# An antibody Fv against the acidic strands of a DUF4258 protein

The site on this DUF4258 domain-containing protein from Planctomycetales poses a mixed chemical problem. Its strands present carboxylates, backbone hydrogen-bonding groups and hydrophobic side chains close together, and a binder has to cover them while compensating for the water that polar groups lose.

Target sequence: MQVIWNYEPGENVAHIEEHGLTVEDVEFVLENYESEGISHSSHRPCVFGYTPDQVYIIVVYDPIDENTVYPITAYEVAEP

Starting Fv: VH: EVQLVESGGGLIQPGGSLRLSCAASGLTVSKYGMSWVRQAPGKGLEWVSVLWNNDNTGYAGSVKGRFTISRDNSKNTLYLQMNSLRAEDTAVYYCARDSIMKGMQVWGQGTTVTVSS VL: DIQMTQSPSSLSASVGDRVTITCRASQSVRFLLNWYQQKPGKAPKLLIYAAKTLQSGVPSRFSGSGSGTDFTLTISSLQPEDFATYYCQQSYNFLGPTFGPGTKVDIK

Predicted structure:
């Protein structure tokens, strides 16, 4: 699976880093998620899982093609 | 082996209620989207409802307000509570494991609901 | 709701024929279009997802194409086991994935 990152200010890397996460954290969860969901606010797909440091996060993303996603945002959430 | 098994179908009068069950083995119902799809006799497939892990749900307009999708993670089972049943709800009801990008890859065998007076 | 249509509603064909079935969505569903095969008395079976990707175990005589609103399922050389009904389905709306009405492929 390919993940699209935009490093310009105000783009998705900046959004991830505002929440104390790295691109590596998000990529790990996209590959090793606990569950799939649909974001209540945006109706976009999301995944839930643990970072390598055991932080439980949501990753909200846009499917680009059958093997490519664009992470929109990610942040820590309460464990189920 | 991945398997979905529906149960709870039967004969019911209009206005009645039934709860369908979909027991999963070899997959975890909370990890994926789970859908109900029905097929009236001699007709095509009609999507009914979907449930995602974060309790986000969708319903077809024809069943909204009458049907409720839910799951019990401890039993690894999906449910469809059907209230105020009508003759047009007569169908074979399938459960299916849904996904964001890869379609409904796993289907049950179906359970038959017949609504007639 | 995103409305799906299929053409033709039914067709008759012989073993070895090339069969083409079309699907149209009422609005763009991008690449999120799936195809299913169903035989009488059986559950549907996924053939193709993401418009063109073959599901594991599906014969290579099946192929999908298209994007946006117009999609095609092709069977390059019809086999006896391919006489069935075929459904397209959009999954662009994750809270309302709708099916086409189906195309029945019968023996001629």
């Amino acid at each position: 699976m390919q993940v699209i990152w935009n490093y310009e200010p105000g783009e998705n890397v900046a959004h991830i880093e505002e929440h104390g996460l790295t691109v590596e954290d998000v990529e790990f969860v996209l590959e090793n998620y606990e569950s799939e969901g649909i974001s209540h606010s945006s109706h976009r797909p999301c995944v839930f899982g643990y970072t390598p440091d055991q932080v439980y996060i949501i990753v909200v993303y846009d499917p680009i093609d059958e093997n490519t996603v664009y992470p929109i945002t990610a942040y820590e959430v309460a464990e189920p | 082996e991945v398997q979905l098994v529906e149960s709870g179908g039967g004969l019911i009068q209009p206005g009645g209620s039934l709860r369908l069950s979909c027991a999963a083995s070899g997959l975890t119902v909370s990890k994926y989207g789970m859908s109900w799809v029905r097929q009236a006799p001699g007709k095509g497939l009609e999507w009914v409802s979907v449930l995602w892990n974060n309790d986000n749900t969708g319903y077809a307009g024809s069943v909204k307000g009458r049907f409720t999708i839910s799951r019990d993670n401890s039993k690894n089972t999906l449910y469809l509570q059907m209230n105020s049943l009508r003759a047009e709800d007569t169908a074979v009801y399938y459960c299916a494991r849904d996904s964001i990008m890869k379609g409904m890859q796993v289907w049950g065998q179906g359970t038959t609901v017949t609504v007639s007076s | 709701d995103i409305q799906m249509t299929q053409s033709p509603s039914s067709l008759s064909a012989s073993v070895g024929d090339r069969v083409t079935i079309t699907c149209r969505a009422s609005q763009s569903v991008r690449f999120l279009l799936n195809w299913y095969q169903q035989k009488p008395g059986k559950a549907p079976k996924l053939l193709i997802y993401a418009a063109k990707t073959l599901q594991s175990g599906v014969p290579s005589r099946f192929s999908g194409s298209g994007s946006g609103t117009d999609f095609t399922l092709t069977i390059s050389s019809l086999q006896p086991e391919d006489f069935a009904t075929y459904y397209c389905q959009q999954s662009y709306n994750f809270l309302g994935p709708t099916f086409g009405p189906g195309t029945k492929v019968d023996i001629k």

Numbering is sequential along each chain, with no antibody scheme applied, and binder residues are labelled heavy or light. At the start, heavy CDR-H2 lies along target Ser35 to His40, light CDR-L3 covers target Ile38, His43 and Pro45, and light CDR-L1 meets target Asp62 to Asp65. All structures and binding changes come from a model's prediction and assessment of the interface, not from measurement.

## The light-chain loops and the Ile38 patch

Tyrosine in place of light Phe94, in CDR-L3, ranks better than the start and becomes the running best. Both rings rest against target Ile38 and Pro45, so the contacts do not explain what the hydroxyl adds.

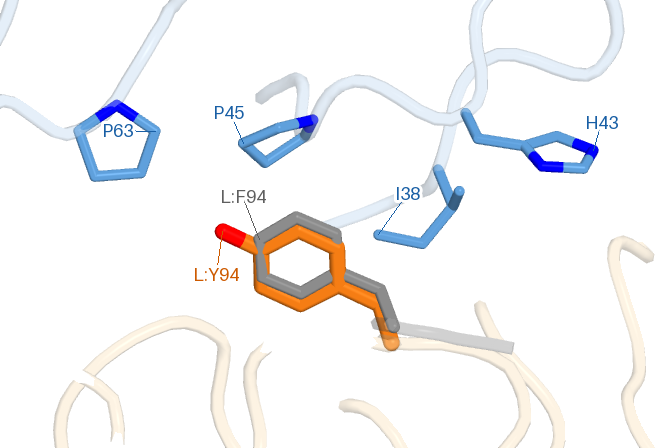
Tyrosine (orange) in place of light Phe94 (gray), with target Ile38, His43, Pro45 and Pro63 in blue. Here and below, any dashes link polar atoms that lie close in one sampled model; the text counts only contacts that most of the models share.

Serine in place of light Arg30, in CDR-L1, is predicted to destabilize the complex greatly and is dropped. Arginine forms a salt bridge with target Asp62 and a hydrogen bond to the backbone of target Pro63. Serine, probably too short to reach, holds no lasting contact, and heavy Ile100 also loses touch with target Tyr61.

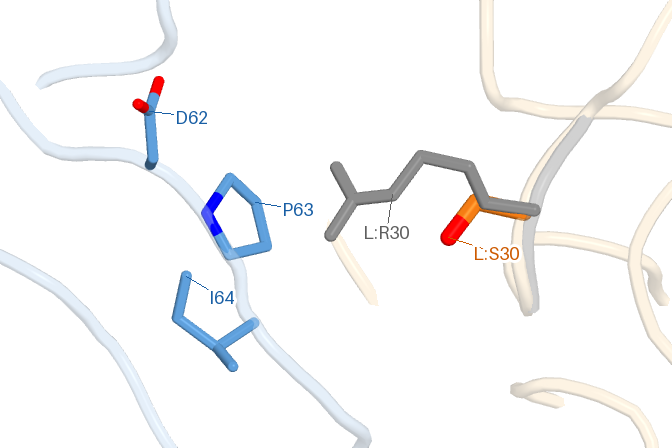
Serine in place of light Arg30, with target Asp62, Pro63 and Ile64.

A candidate with glutamine in place of heavy Asn56, in CDR-H2, and serine in place of light Tyr94 ranks far worse and is set aside. The original residues both touch target Ile38, and the asparagine also bonds to its backbone. The new complex cannot be placed reliably, so its contacts offer no explanation.

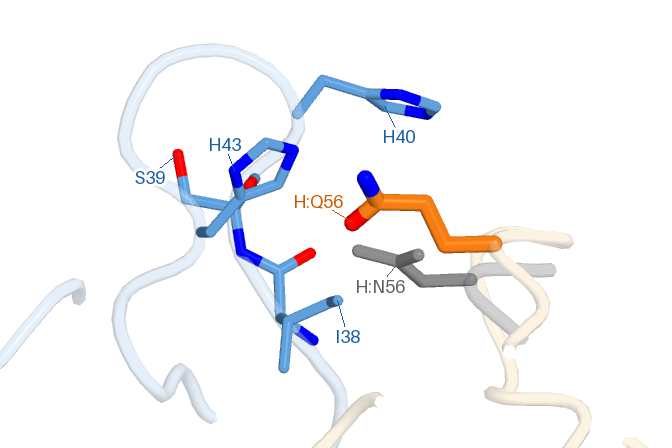
Glutamine in place of heavy Asn56, with target Ile38, Ser39, His40 and His43.

## The heavy-chain loops around Glu36

Arginine in place of heavy Ser99, in CDR-H3, is expected to enhance affinity and is carried forward. Serine only grazes target Glu36, whereas arginine makes a salt bridge with it and a hydrogen bond to target Tyr33, suggesting that length and positive charge suit this spot. Heavy Tyr32 and the backbone of heavy Ile100 also gain contacts with Glu36, while contacts with target Tyr61 and Glu66 lapse.

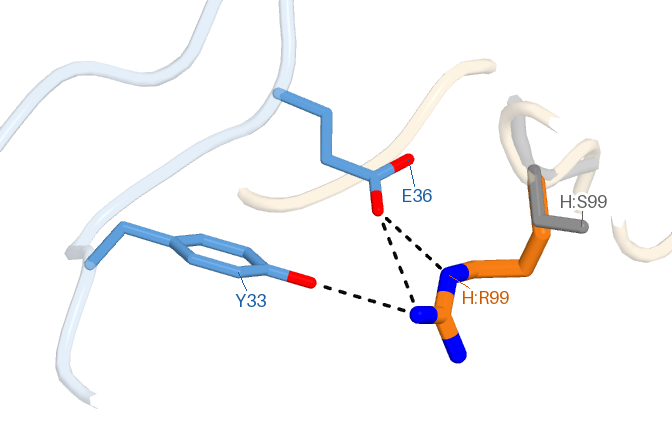
Arginine in place of heavy Ser99, with target Tyr33 and Glu36.

Glutamate in place of heavy Asn56, together with valine in place of heavy Ile100 in CDR-H3, ranks about level with the running best, which stands. Glutamate trades the hydrogen bond to the target Ile38 backbone for one to target His40, and valine preserves the contacts with target Glu36 and Pro45. Heavy Lys31 parts from target Tyr33, and heavy Asn54 loses its bond to His40, at no evident net cost.

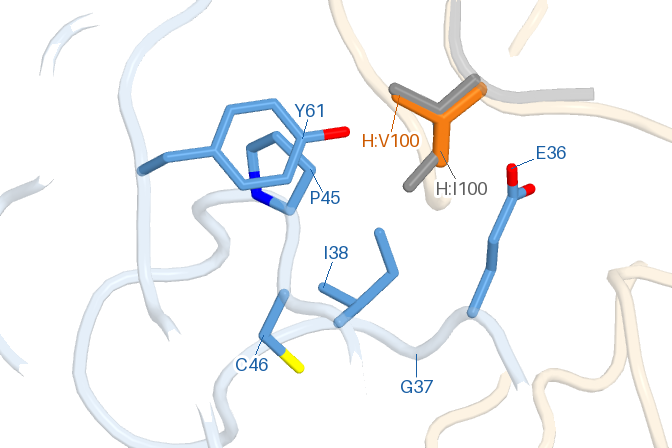
Valine in place of heavy Ile100, with target Glu36, Pro45 and Tyr61 among its neighbours.

Glycine in place of heavy Asn53 (CDR-H2) and asparagine in place of heavy Asp98 (CDR-H3) are together predicted to boost binding, and both are kept. Glycine gives up the contacts with target Ser35 but retains the backbone hydrogen bond with target Glu36. Heavy residue 98 hardly meets Glu36 in either form, and heavy Ile100 regains target Tyr61. Greater backbone freedom or less charge repulsion could be responsible, but neither substitution is tested alone.

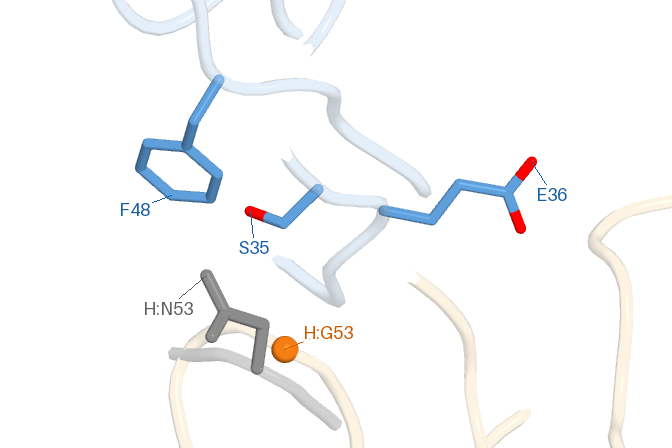
Glycine in place of heavy Asn53, with target Ser35, Glu36 and Phe48.

## The strand from Gly37 to His40

On its own, serine in place of light Tyr94 leaves predicted binding about unchanged, and tyrosine stays. Serine still touches target Ile38 but not Pro45, so the ring appears dispensable in this background.

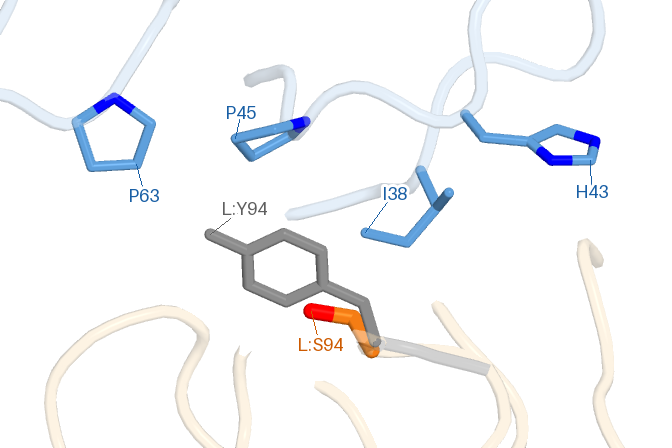
Serine in place of light Tyr94, with target Ile38, His43, Pro45 and Pro63.

Glutamate in place of heavy Asn56, now alone, ranks about the same and is not adopted. It still lies against target Ile38 and His40. Its new hydrogen bond to His40 may offset two that disappear, from asparagine to the Ile38 backbone and from the heavy Asn54 backbone to His40.

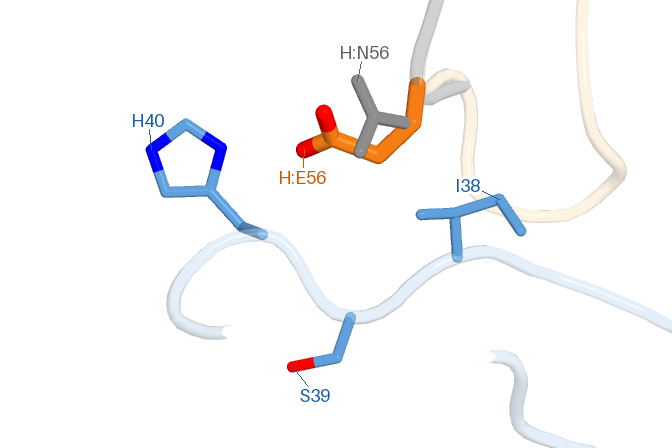
Glutamate in place of heavy Asn56, with target Ile38, Ser39 and His40.

Lysine in place of heavy Trp52, in CDR-H2, is expected to reduce affinity sharply, so tryptophan remains. The indole spans target Glu36, Gly37 and Ile38, while lysine reaches only the latter two, and heavy Asn54 loses its bond to target His40. A flexible, charged chain is probably a poor substitute for a flat ring over the backbone exposed at Gly37.

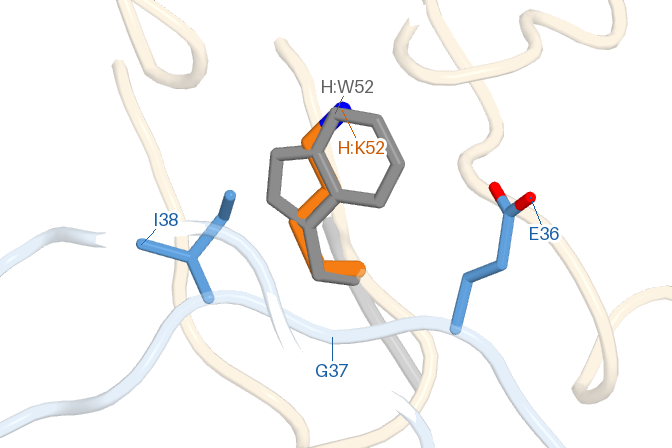
Lysine in place of heavy Trp52, with target Glu36, Gly37 and Ile38.

## The Tyr33 and Pro45 surfaces

With threonine in place of heavy Lys31 (CDR-H1) and phenylalanine in place of light Leu95 (CDR-L3), the candidate ranks worse and is discarded. Threonine keeps the backbone bond with target Glu36 but loses target Tyr33. Phenylalanine meets target Ile38 and His43 as leucine does. Heavy Trp52 comes away from target Glu36 and Gly37, and heavy Asn56 from Ile38, a disturbance that either substitution might cause.

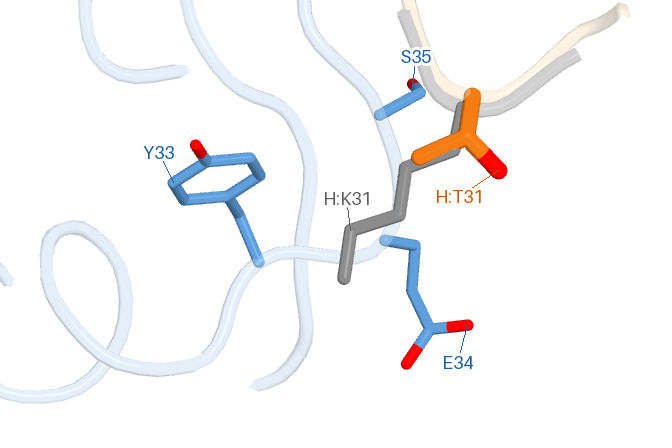
Threonine in place of heavy Lys31, with target Tyr33, Glu34 and Ser35.

Valine in place of heavy Ile100, by itself, makes little difference to expected affinity, and isoleucine is retained. The shorter residue holds target Pro45 but loses target Tyr61 and Glu36, including the backbone hydrogen bond, so those contacts seem to add little.

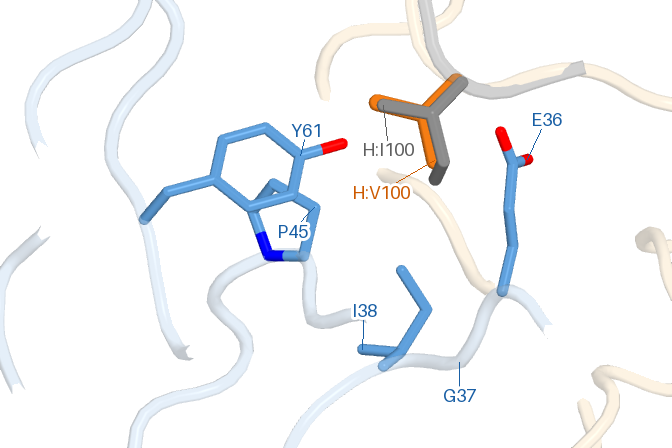
Valine in place of heavy Ile100, with target Glu36, Gly37, Ile38, Pro45 and Tyr61.

Proline in place of heavy Ser30, in CDR-H1, ranks on a par with the running best and is not taken up. Both residues merely brush target Ser35, which fits a peripheral position.

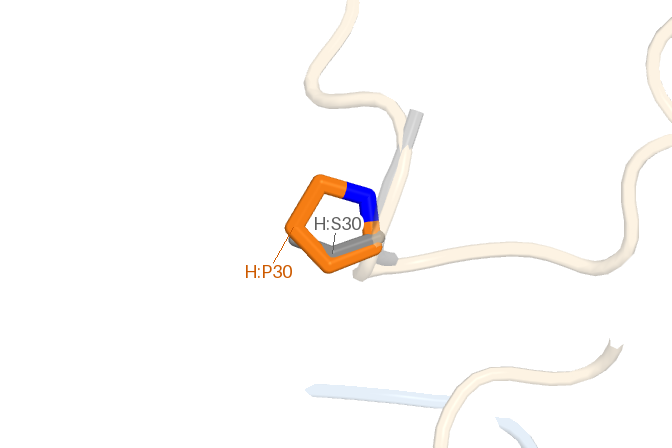
Proline in place of heavy Ser30, with no target residue near enough to draw.

## Heavy-chain rings and amides along the strand

Histidine in place of heavy Trp52 leaves the predicted stability of the complex much as it is, and tryptophan stays. Like lysine, histidine touches target Gly37 and Ile38 but not Glu36; here heavy Ile100 also loses target Tyr61. The contrast with lysine suggests that a flat ring matters more than reaching Glu36.

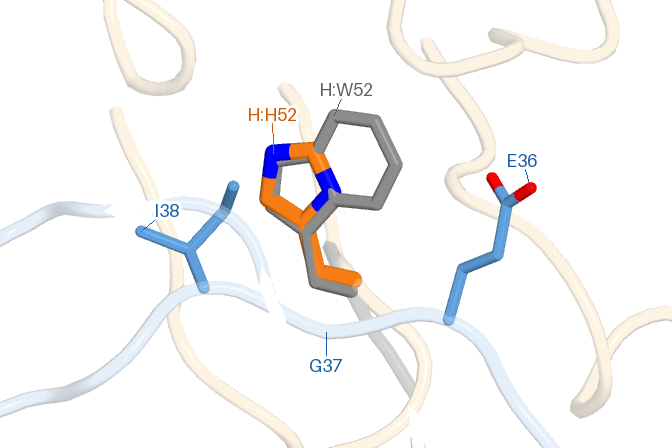
Histidine in place of heavy Trp52, with target Glu36, Gly37 and Ile38.

Arginine in place of heavy Asn54, in CDR-H2, with tyrosine in place of heavy Asn98 ranks about the same, and neither is kept. Arginine stays on target Phe48 and bonds to the backbone of target Ala78, perhaps compensating for lost contacts with target Gly37, Ile38 and His40. The tyrosine scarcely reaches target Glu36. Heavy Asn56 no longer rests on Ile38, nor light Tyr94 on target Pro45.

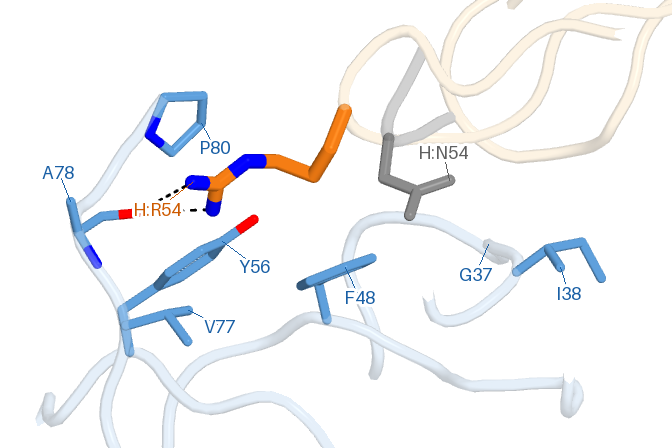
Arginine in place of heavy Asn54, with target residues including Gly37, Ile38, Phe48 and Ala78.

Asparagine in place of heavy Tyr32, in CDR-H1, is predicted to diminish binding and is rejected. The ring sits against target Tyr33 and Glu36, whereas the smaller amide finds no stable partner. Heavy Lys31 shifts from Tyr33 to target Ser35 and a salt bridge with target Glu34, while light Arg30 loses its bridge to target Asp62. The losses apparently outweigh the gains.

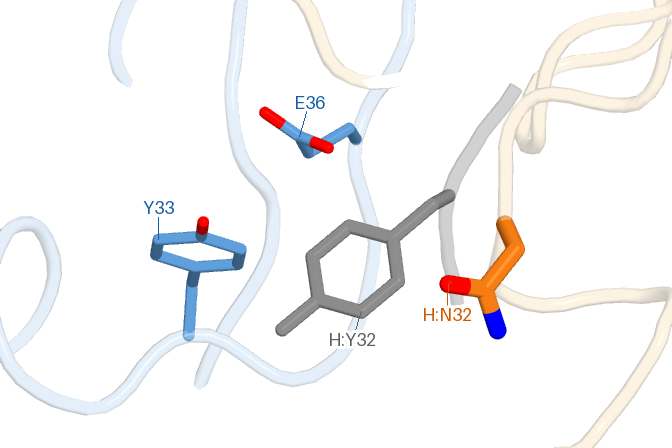
Asparagine in place of heavy Tyr32, with target Tyr33 and Glu36.

Glutamine in place of heavy Asn56, alone, ranks roughly level, leaving the running best unchanged. Like glutamate, it lies against target Ile38 and His40 and moves its hydrogen bond to His40, which heavy Asn54 releases. This substitution and serine at light position 94 are thus each tolerated singly, so their earlier joint setback may reflect the pairing or the earlier background.

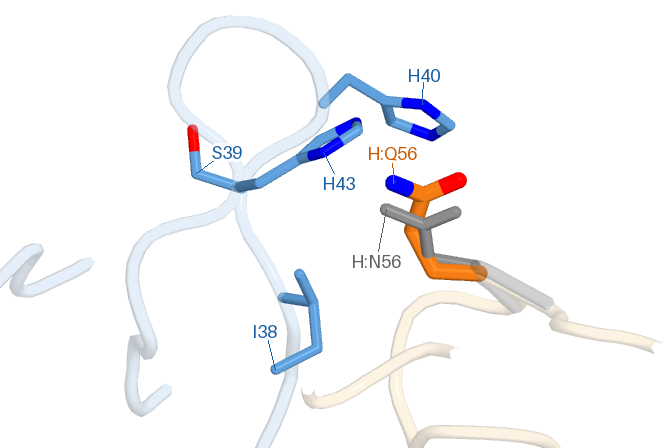
Glutamine in place of heavy Asn56, beside target Ile38, Ser39, His40 and His43.

## The whole interface

The best design has tyrosine in place of light Phe94, glycine in place of heavy Asn53, asparagine in place of heavy Asp98 and arginine in place of heavy Ser99. It ranks far better than the start, and its interface is predicted with confidence.

Best design: VH: EVQLVESGGGLIQPGGSLRLSCAASGLTVSKYGMSWVRQAPGKGLEWVSVLWGNDNTGYAGSVKGRFTISRDNSKNTLYLQMNSLRAEDTAVYYCARNRIMKGMQVWGQGTTVTVSS VL: DIQMTQSPSSLSASVGDRVTITCRASQSVRFLLNWYQQKPGKAPKLLIYAAKTLQSGVPSRFSGSGSGTDFTLTISSLQPEDFATYYCQQSYNYLGPTFGPGTKVDIK

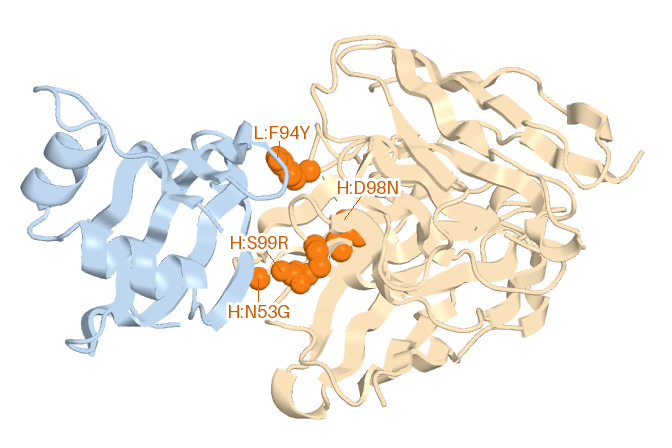
The whole complex, with the target pale blue, the binder pale orange and side chains that differ from the start as orange spheres.

The predictions favor arginine at two acidic spots: light position 30 for target Asp62, and heavy position 99 for target Glu36. They also favor flat rings, with tyrosine at heavy 32 against target Tyr33 and Glu36, and tryptophan or histidine at heavy 52 over target Gly37 and Ile38. Heavy Gly53 and Asn98 are supported as a pair. Tyrosine is preferred to phenylalanine at light 94, although serine does about as well in the best design.

Heavy positions 30, 54, 56 and 100 show some latitude, but no predicted gain. The changes to avoid are serine at light 30, lysine at heavy 52 and asparagine at heavy 32. Two pairings also call for caution: heavy Thr31 with light Phe95, and heavy Gln56 with light Ser94. Acidic as this site is, the predictions reward positive charge where it reaches a carboxylate, and give no support for adding it everywhere.